Point mutations in a nanobody against an Aureimonas DsbD-like protein

The target was a thiol:disulfide interchange protein DsbD N-terminal domain-containing protein from Aureimonas, possibly represented here by a single domain.

Target sequence: MMVTSALLALSLASGPALARETERYRQEGVALHLVALPPDAGGKIRGALSIELDPGWKTYWIAPGPVGLAPQFDTSKSSDVDNVRFAFPVPSRFSEGEAQSIGYVQTVELPIAAQASGQVPVLQLNAVLGVCRELCVPVQAELAAGPKPGLSDRALVARAEAAAPDTSGPLKASGARWDADEAALIVDLVPPIAGPLTDGFVSAGDGWSFGAPSLPEDGQTKSIVFPVLSRPTGDKRPVSADILLTQNERAQLSRAVPIAPR

Starting nanobody (VHH) sequence: EVQLVESGGGVVQPGGSLRLSCAASGFTDPIIMMYWYRQAAGIERELIASIFSGGGTSYVDSVKGRFTISRDNSENTMYLQMNSLRAEDTGLYYCAASVLENNKLTKYWGQGTLVTVSS

Computed backbone of the complex, before any changes:
Amino acid sequence: MMVTSALLALSLASGPALARETERYRQEGVALHLVALPPDAGGKIRGALSIELDPGWKTYWIAPGPVGLAPQFDTSKSSDVDNVRFAFPVPSRFSEGEAQSIGYVQTVELPIAAQASGQVPVLQLNAVLGVCRELCVPVQAELAAGPKPGLSDRALVARAEAAAPDTSGPLKASGARWDADEAALIVDLVPPIAGPLTDGFVSAGDGWSFGAPSLPEDGQTKSIVFPVLSRPTGDKRPVSADILLTQNERAQLSRAVPIAPR
Amino acid sequence: EVQLVESGGGVVQPGGSLRLSCAASGFTDPIIMMYWYRQAAGIERELIASIFSGGGTSYVDSVKGRFTISRDNSENTMYLQMNSLRAEDTGLYYCAASVLENNKLTKYWGQGTLVTVSS
């Protein structure tokens, strides 16, 4: 009686269907989509993570403030891919109870840059995000970029890259220092920035959060002051910070701005 | 072993107060968020308050201003201070925690503690 072999073949065939749904994740309020383009001649990989938010839903910037949940992106399951970096579009401030949080109140698309390190690069992402409407909950998505991006995927990558802050230009932060009581971070602008800044944001590592800066309305700005809202326990001072400055429609990220030791 | 144990439930008159506790034990990985859920008879369990590991809190509108969630990280214990209790607050109150274990988010549940608000 050799009639049972057909059932075994059917159970083996069920595996490929799971691979077709790995680039997208959806639950109430949020949908995620991971895209990676083929490497260029130099091995550079361009990609994006789309975080689609339903109306009224919010998520967080990399430094979300004292009460938010910073996104956690783990790409260690990727194969033949190195140096994965995410960029974050300009966030907004929003209220959560008595606190201000920093993040996104509508769909946001994060550009990804990476480097191929072998012949068959596969970008994989385990993302943990905080999402909120009335209440806040963590969301986990395990994603893998599909092998054959189409025209809409290429458009998504281009949009994400266009929305990212510039990394050079006139809104440069050159250095930072603590005030006498370590209650504020003073960011030095050399050369001074002409005209009024619209906003500023600081990312300085785990446990640190900063409030909105006081911004002069006219003249040249030589420095800006960010109040400290929270800090980690112990004596763990960061040696650098990422500083994002905005002026009207311009946005510029100064990465790894050195913080003077005390 | 990983365990969440609620305590502090009981019977209270309308307008009264109760303080619930949730003791977390056996966790070796970071607890990134803790929650209080409430389940009234015949109704699905509902999330009513949450707290991030950093201390940020959120509440459903029906408990805002009356309930306060808090966390003592040194004792790995979460609390729910319930004031101005009403008959509709009657139900089972569950503690839950989300833990990031090897970059996988796992949710753990307690067994619940009963709160009865009756005149």

The site centred on the target strand through C136, V137, P138 and Q140, together with the preceding E134 and L135 and a loop spanning P66 to L69. Residues were numbered sequentially along each chain, not by an antibody scheme. All structures and binding effects came from calculation, and none from experiment.

In the starting model, the binder's CDR2 hydrogen-bonded to the strand backbone and lay against the loop, while CDR1 rested on the strand. CDR3 reached target D74, N126, P138 and Q140, and framework residues L47 and D61 met target L135 and E134, respectively. Each candidate was made from the incumbent, the best design up to that point, and compared with it.

1. G54→R replaced a CDR2 glycine that only grazed target P66. Predicted binding was improved, and this candidate became the incumbent. The arginine made light contacts along the target loop from G65 to G68 and with G207, S209 and S230. Its reach probably helped, although no single contact stood out.

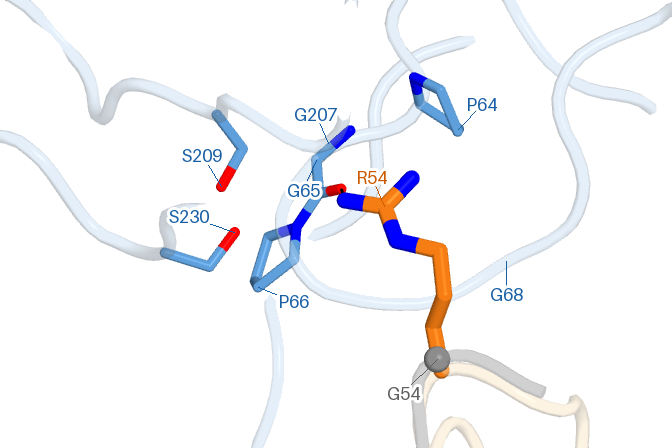
G54→R, with the old residue gray, the new side chain orange and target residues, including P66, G68 and G207, blue. In every panel, a dashed line is a polar contact in that particular model; the text follows the consensus of the predictions, so the two can differ.

2. F52→N removed a CDR2 ring that sat against target Y60, G68, L69 and C136. The modelled interface improved greatly, and the mutation was carried forward alongside R54. N52 hydrogen-bonded to the backbone of target V67, while binder R54 settled against V67 and bonded to the backbone of target P66. A compact amide appeared to suit the loop's backbone better than a bulky ring, and may have let the neighbouring arginine fit more closely.

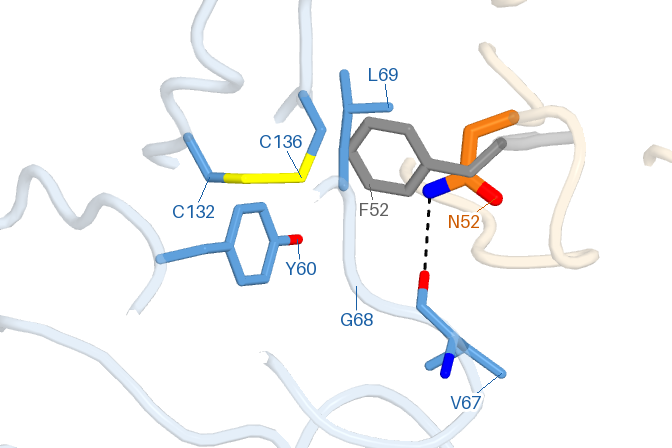
F52→N beside target Y60, V67, G68, L69 and C136.

3. S50→A deleted a CDR2 hydroxyl that hydrogen-bonded to the backbone of target C136. Predicted binding was essentially unchanged, so the incumbent kept serine. Alanine only brushed target L135 and C136, and binder Y35 lost its packing against target P138. The hydrogen bond from position 50 therefore seemed dispensable.

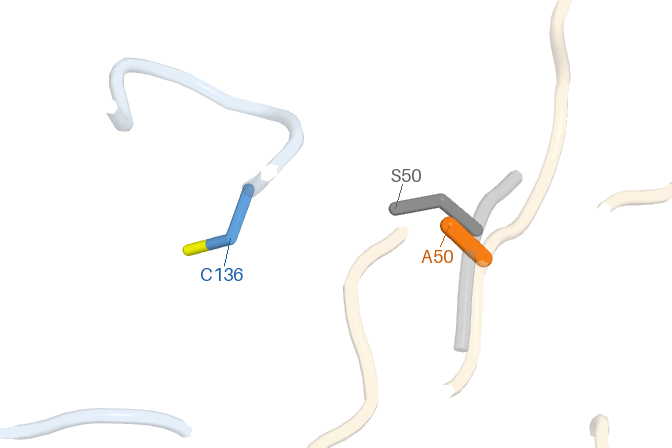
S50→A next to target C136.

4. N52→D put a carboxylate in place of the CDR2 amide bonded to the backbone of target V67. The calculation disfavored it, and N52 stayed. Aspartate instead lay against target G68 and bonded to its backbone. Unlike asparagine, a charged aspartate side chain cannot donate a hydrogen bond and is costly to remove from water, either of which could explain the loss.

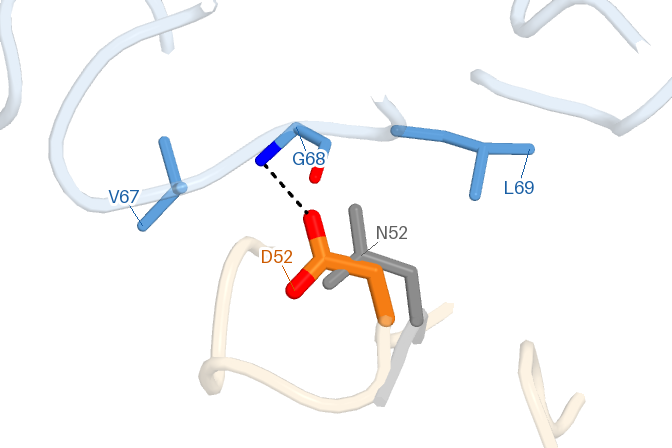
N52→D with target V67, G68 and L69.

5. S98→Y enlarged a CDR3 residue in marginal contact with target P138. Predicted binding was sharply reduced, and the candidate was dropped. Tyrosine packed against P138, binder M33 reached target L69, and binder Y35 bonded to the backbone of target C136. However, C136 lost its hydrogen bond with binder S50 and its packing with binder S58, and binder D61 no longer packed against target E134. The ring seemed to fit only by disturbing the nanobody's seating along the strand.

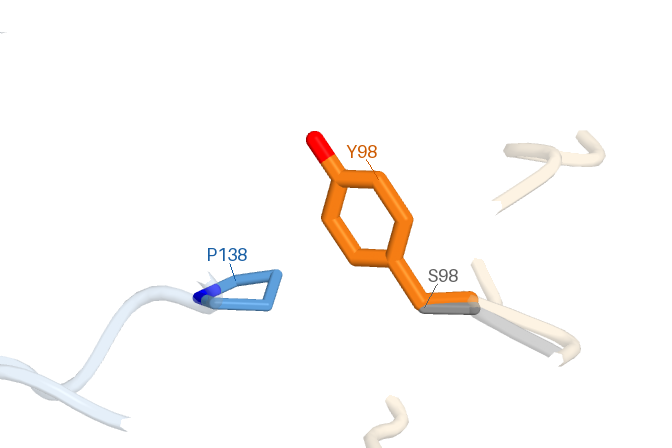
S98→Y near target P138.

6. G56→A added a methyl group to a CDR2 residue that skimmed target V67. The modelled interface deteriorated markedly, so glycine was retained. Alanine pressed against V67, while binder S58 lost its packing with target C136. The methyl may have displaced CDR2, or the loop may have needed a backbone shape that glycine adopts most easily.

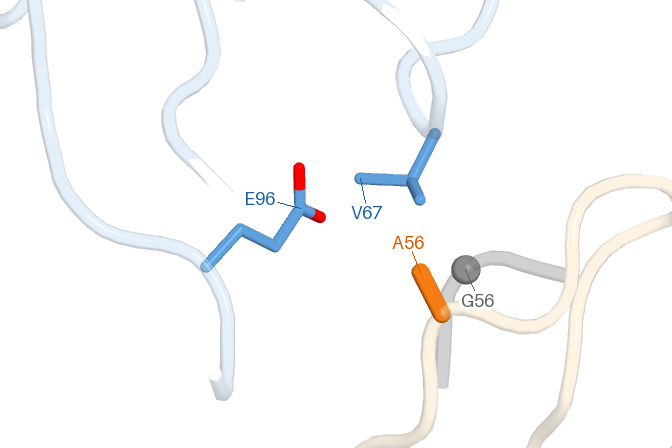
G56→A with target V67 and E96.

7. M33→F exchanged the CDR1 methionine lying across target C136, V137 and P138 for an aromatic residue. The mutation was expected to enhance affinity, and it joined N52 and R54 in the incumbent. Phenylalanine kept those contacts and added target L69, although binder N103 and L105 lost their backbone hydrogen bonds to target Q140. A rigid hydrophobic bridge between strand and loop apparently outweighed that cost.

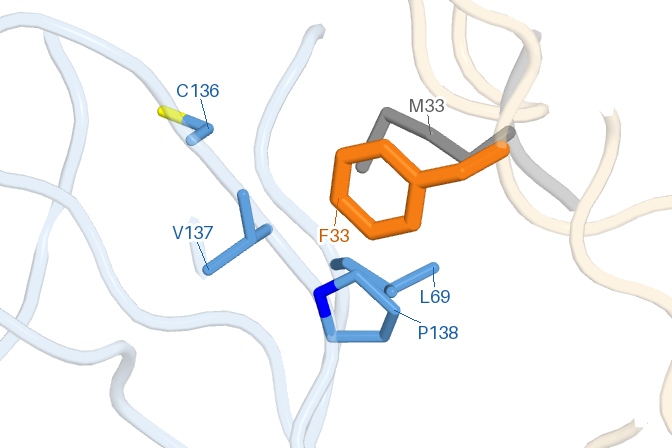
M33→F among target L69, C136, V137 and P138.

8. S53→M lengthened a CDR2 side chain that lightly touched target L69. The calculation showed no clear preference, and the incumbent stood. Methionine did pack against L69, but any benefit may have been offset by the cost of ordering a flexible side chain.

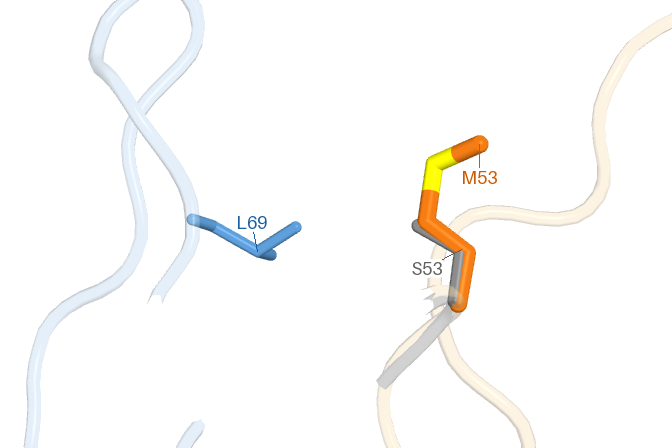
S53→M beside target L69.

9. S58→A altered a CDR2 serine that rested on target L135 and C136 and hydrogen-bonded to the C136 backbone. It was strongly disfavored by the calculation and was not kept. Alanine preserved the packing, and binder V60 gained contact with target L135, but the hydrogen bond was gone. This hydroxyl thus appeared far more important than that of binder S50, despite bonding to the same target residue.

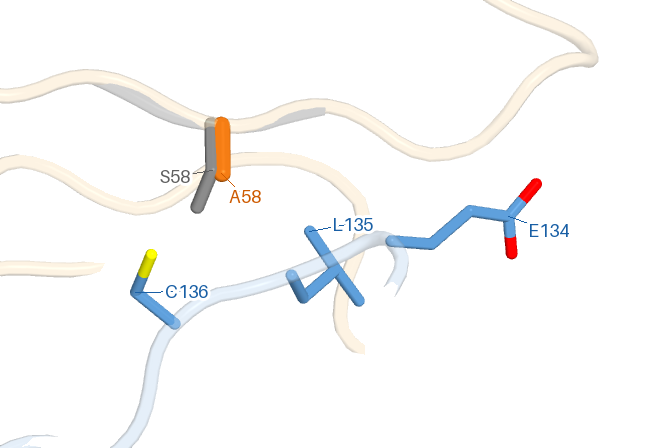
S58→A alongside target E134, L135 and C136.

10. S98→Y was tried again, now with F33 present, at the CDR3 serine that grazed target P138. A large drop in affinity was predicted, and serine remained. Tyrosine again packed against P138, while binder Y35 traded its own packing there for a bond to the backbone of target C136. As before, C136 lost the binder's S50 hydrogen bond and S58 packing, suggesting the same crowding. New contacts from binder R54 to target G65 and binder V60 to target L135 did not compensate.

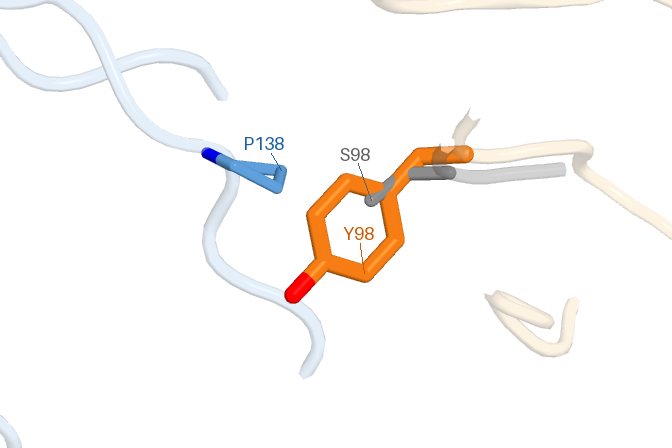
S98→Y in the F33 background, with target P138.

11. N52→D was also revisited with F33 present, replacing the amide bonded to the target V67 backbone. Predicted binding was reduced, this time severely, and the incumbent was unaltered. Aspartate once more packed against target G68 and bonded to its backbone, consistent with a preference for the neutral amide. The contacts did not explain the larger penalty.

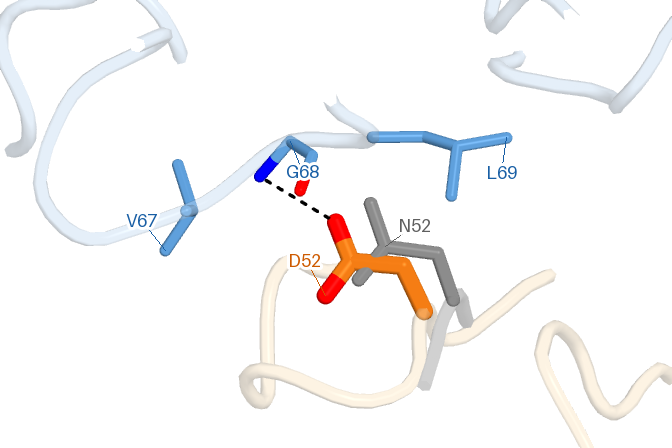
N52→D in the F33 background, with target V67, G68 and L69.

12. N52→G removed the side chain at the same CDR2 position, which had hydrogen-bonded to target V67. The modelled interface deteriorated substantially, and the mutation was discarded. Glycine held no consistent contact with the target, and binder S58 stopped packing against target C136. Binder I32, R54 and V60 picked up packing with target P138, P66 and L135, respectively. The gain in candidate 2 therefore probably involved the amide itself, beyond the removal of bulk.

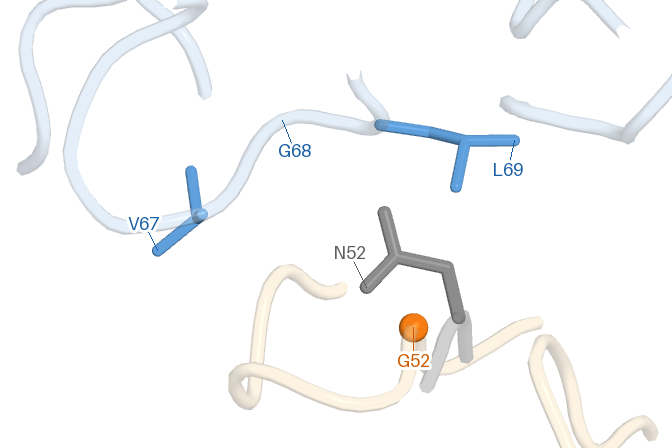
N52→G near target V67, G68 and L69.

13. S50→Y placed a large ring at the CDR2 serine bonded to the backbone of target C136. The calculation heavily disfavored this candidate, leaving S50 in place. Tyrosine lay against C136 without the hydrogen bond. Binder F33 lost its packing with target C136 and V137, as did binder S58 with C136, although binder L105 regained its bond to target Q140. Since alanine had been tolerated here, crowding was a likelier cause than the missing bond.

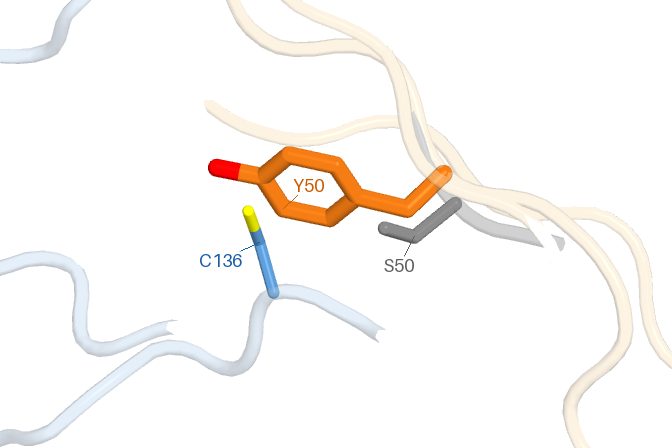
S50→Y beside target C136.

14. N52→L swapped the CDR2 amide bonded to target V67 for a hydrophobic side chain of similar size. It was expected to reduce affinity greatly and was not adopted. Leucine packed against target Y60, G68 and L69, much as the original phenylalanine had, and lacked the bond to V67. Binder I32 gained contact with target L69, and binder R54 with target G65 and P66. Across the variants at position 52, the bond to V67 seemed to matter more than added packing.

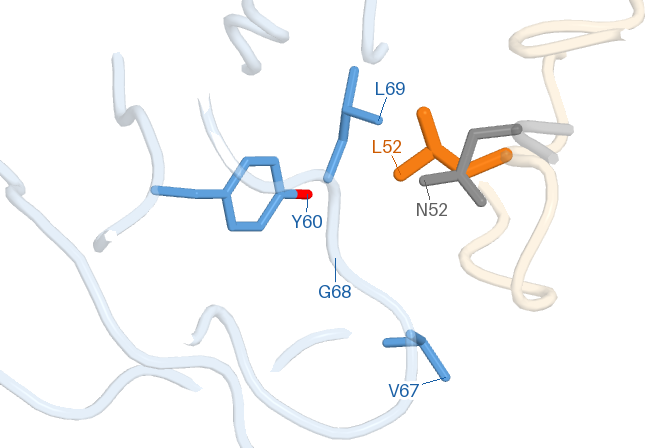
N52→L among target Y60, V67, G68 and L69.

The best design overall was candidate 7, carrying M33→F, F52→N and G54→R. Its predicted binding was greatly improved over the start, and its interface was modelled with confidence.

Final nanobody sequence: EVQLVESGGGVVQPGGSLRLSCAASGFTDPIIFMYWYRQAAGIERELIASINSRGGTSYVDSVKGRFTISRDNSENTMYLQMNSLRAEDTGLYYCAASVLENNKLTKYWGQGTLVTVSS

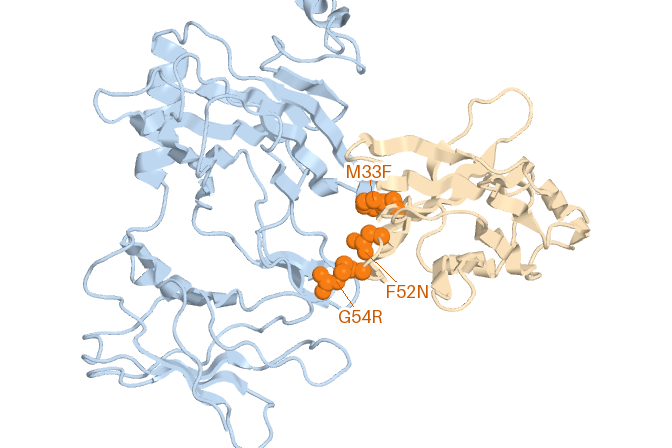
The whole final complex, with the target pale blue, the binder pale orange and the side chains from M33→F, F52→N and G54→R as orange spheres.

For this target, the predictions favored a binder whose CDR2 hydrogen-bonded to the backbone of both loop and strand: asparagine at 52 for target V67, and serine at 58 for target C136. They also favored phenylalanine at binder position 33, spanning the hydrophobic surface from target L69 to P138, and a long arginine at 54 beside the loop. Binder Y35, L47, V60, D61, N103 and L105 completed the interface, but their preferences were not tested.

The calculations argued against aspartate, glycine or a hydrophobic residue at binder position 52, and against losing the hydroxyl at 58. They favored keeping 50 and 98 small, with glycine at 56. Extra packing alone was a poor guide to predicted binding, especially when it came at the expense of the fit between binder S58 and target C136.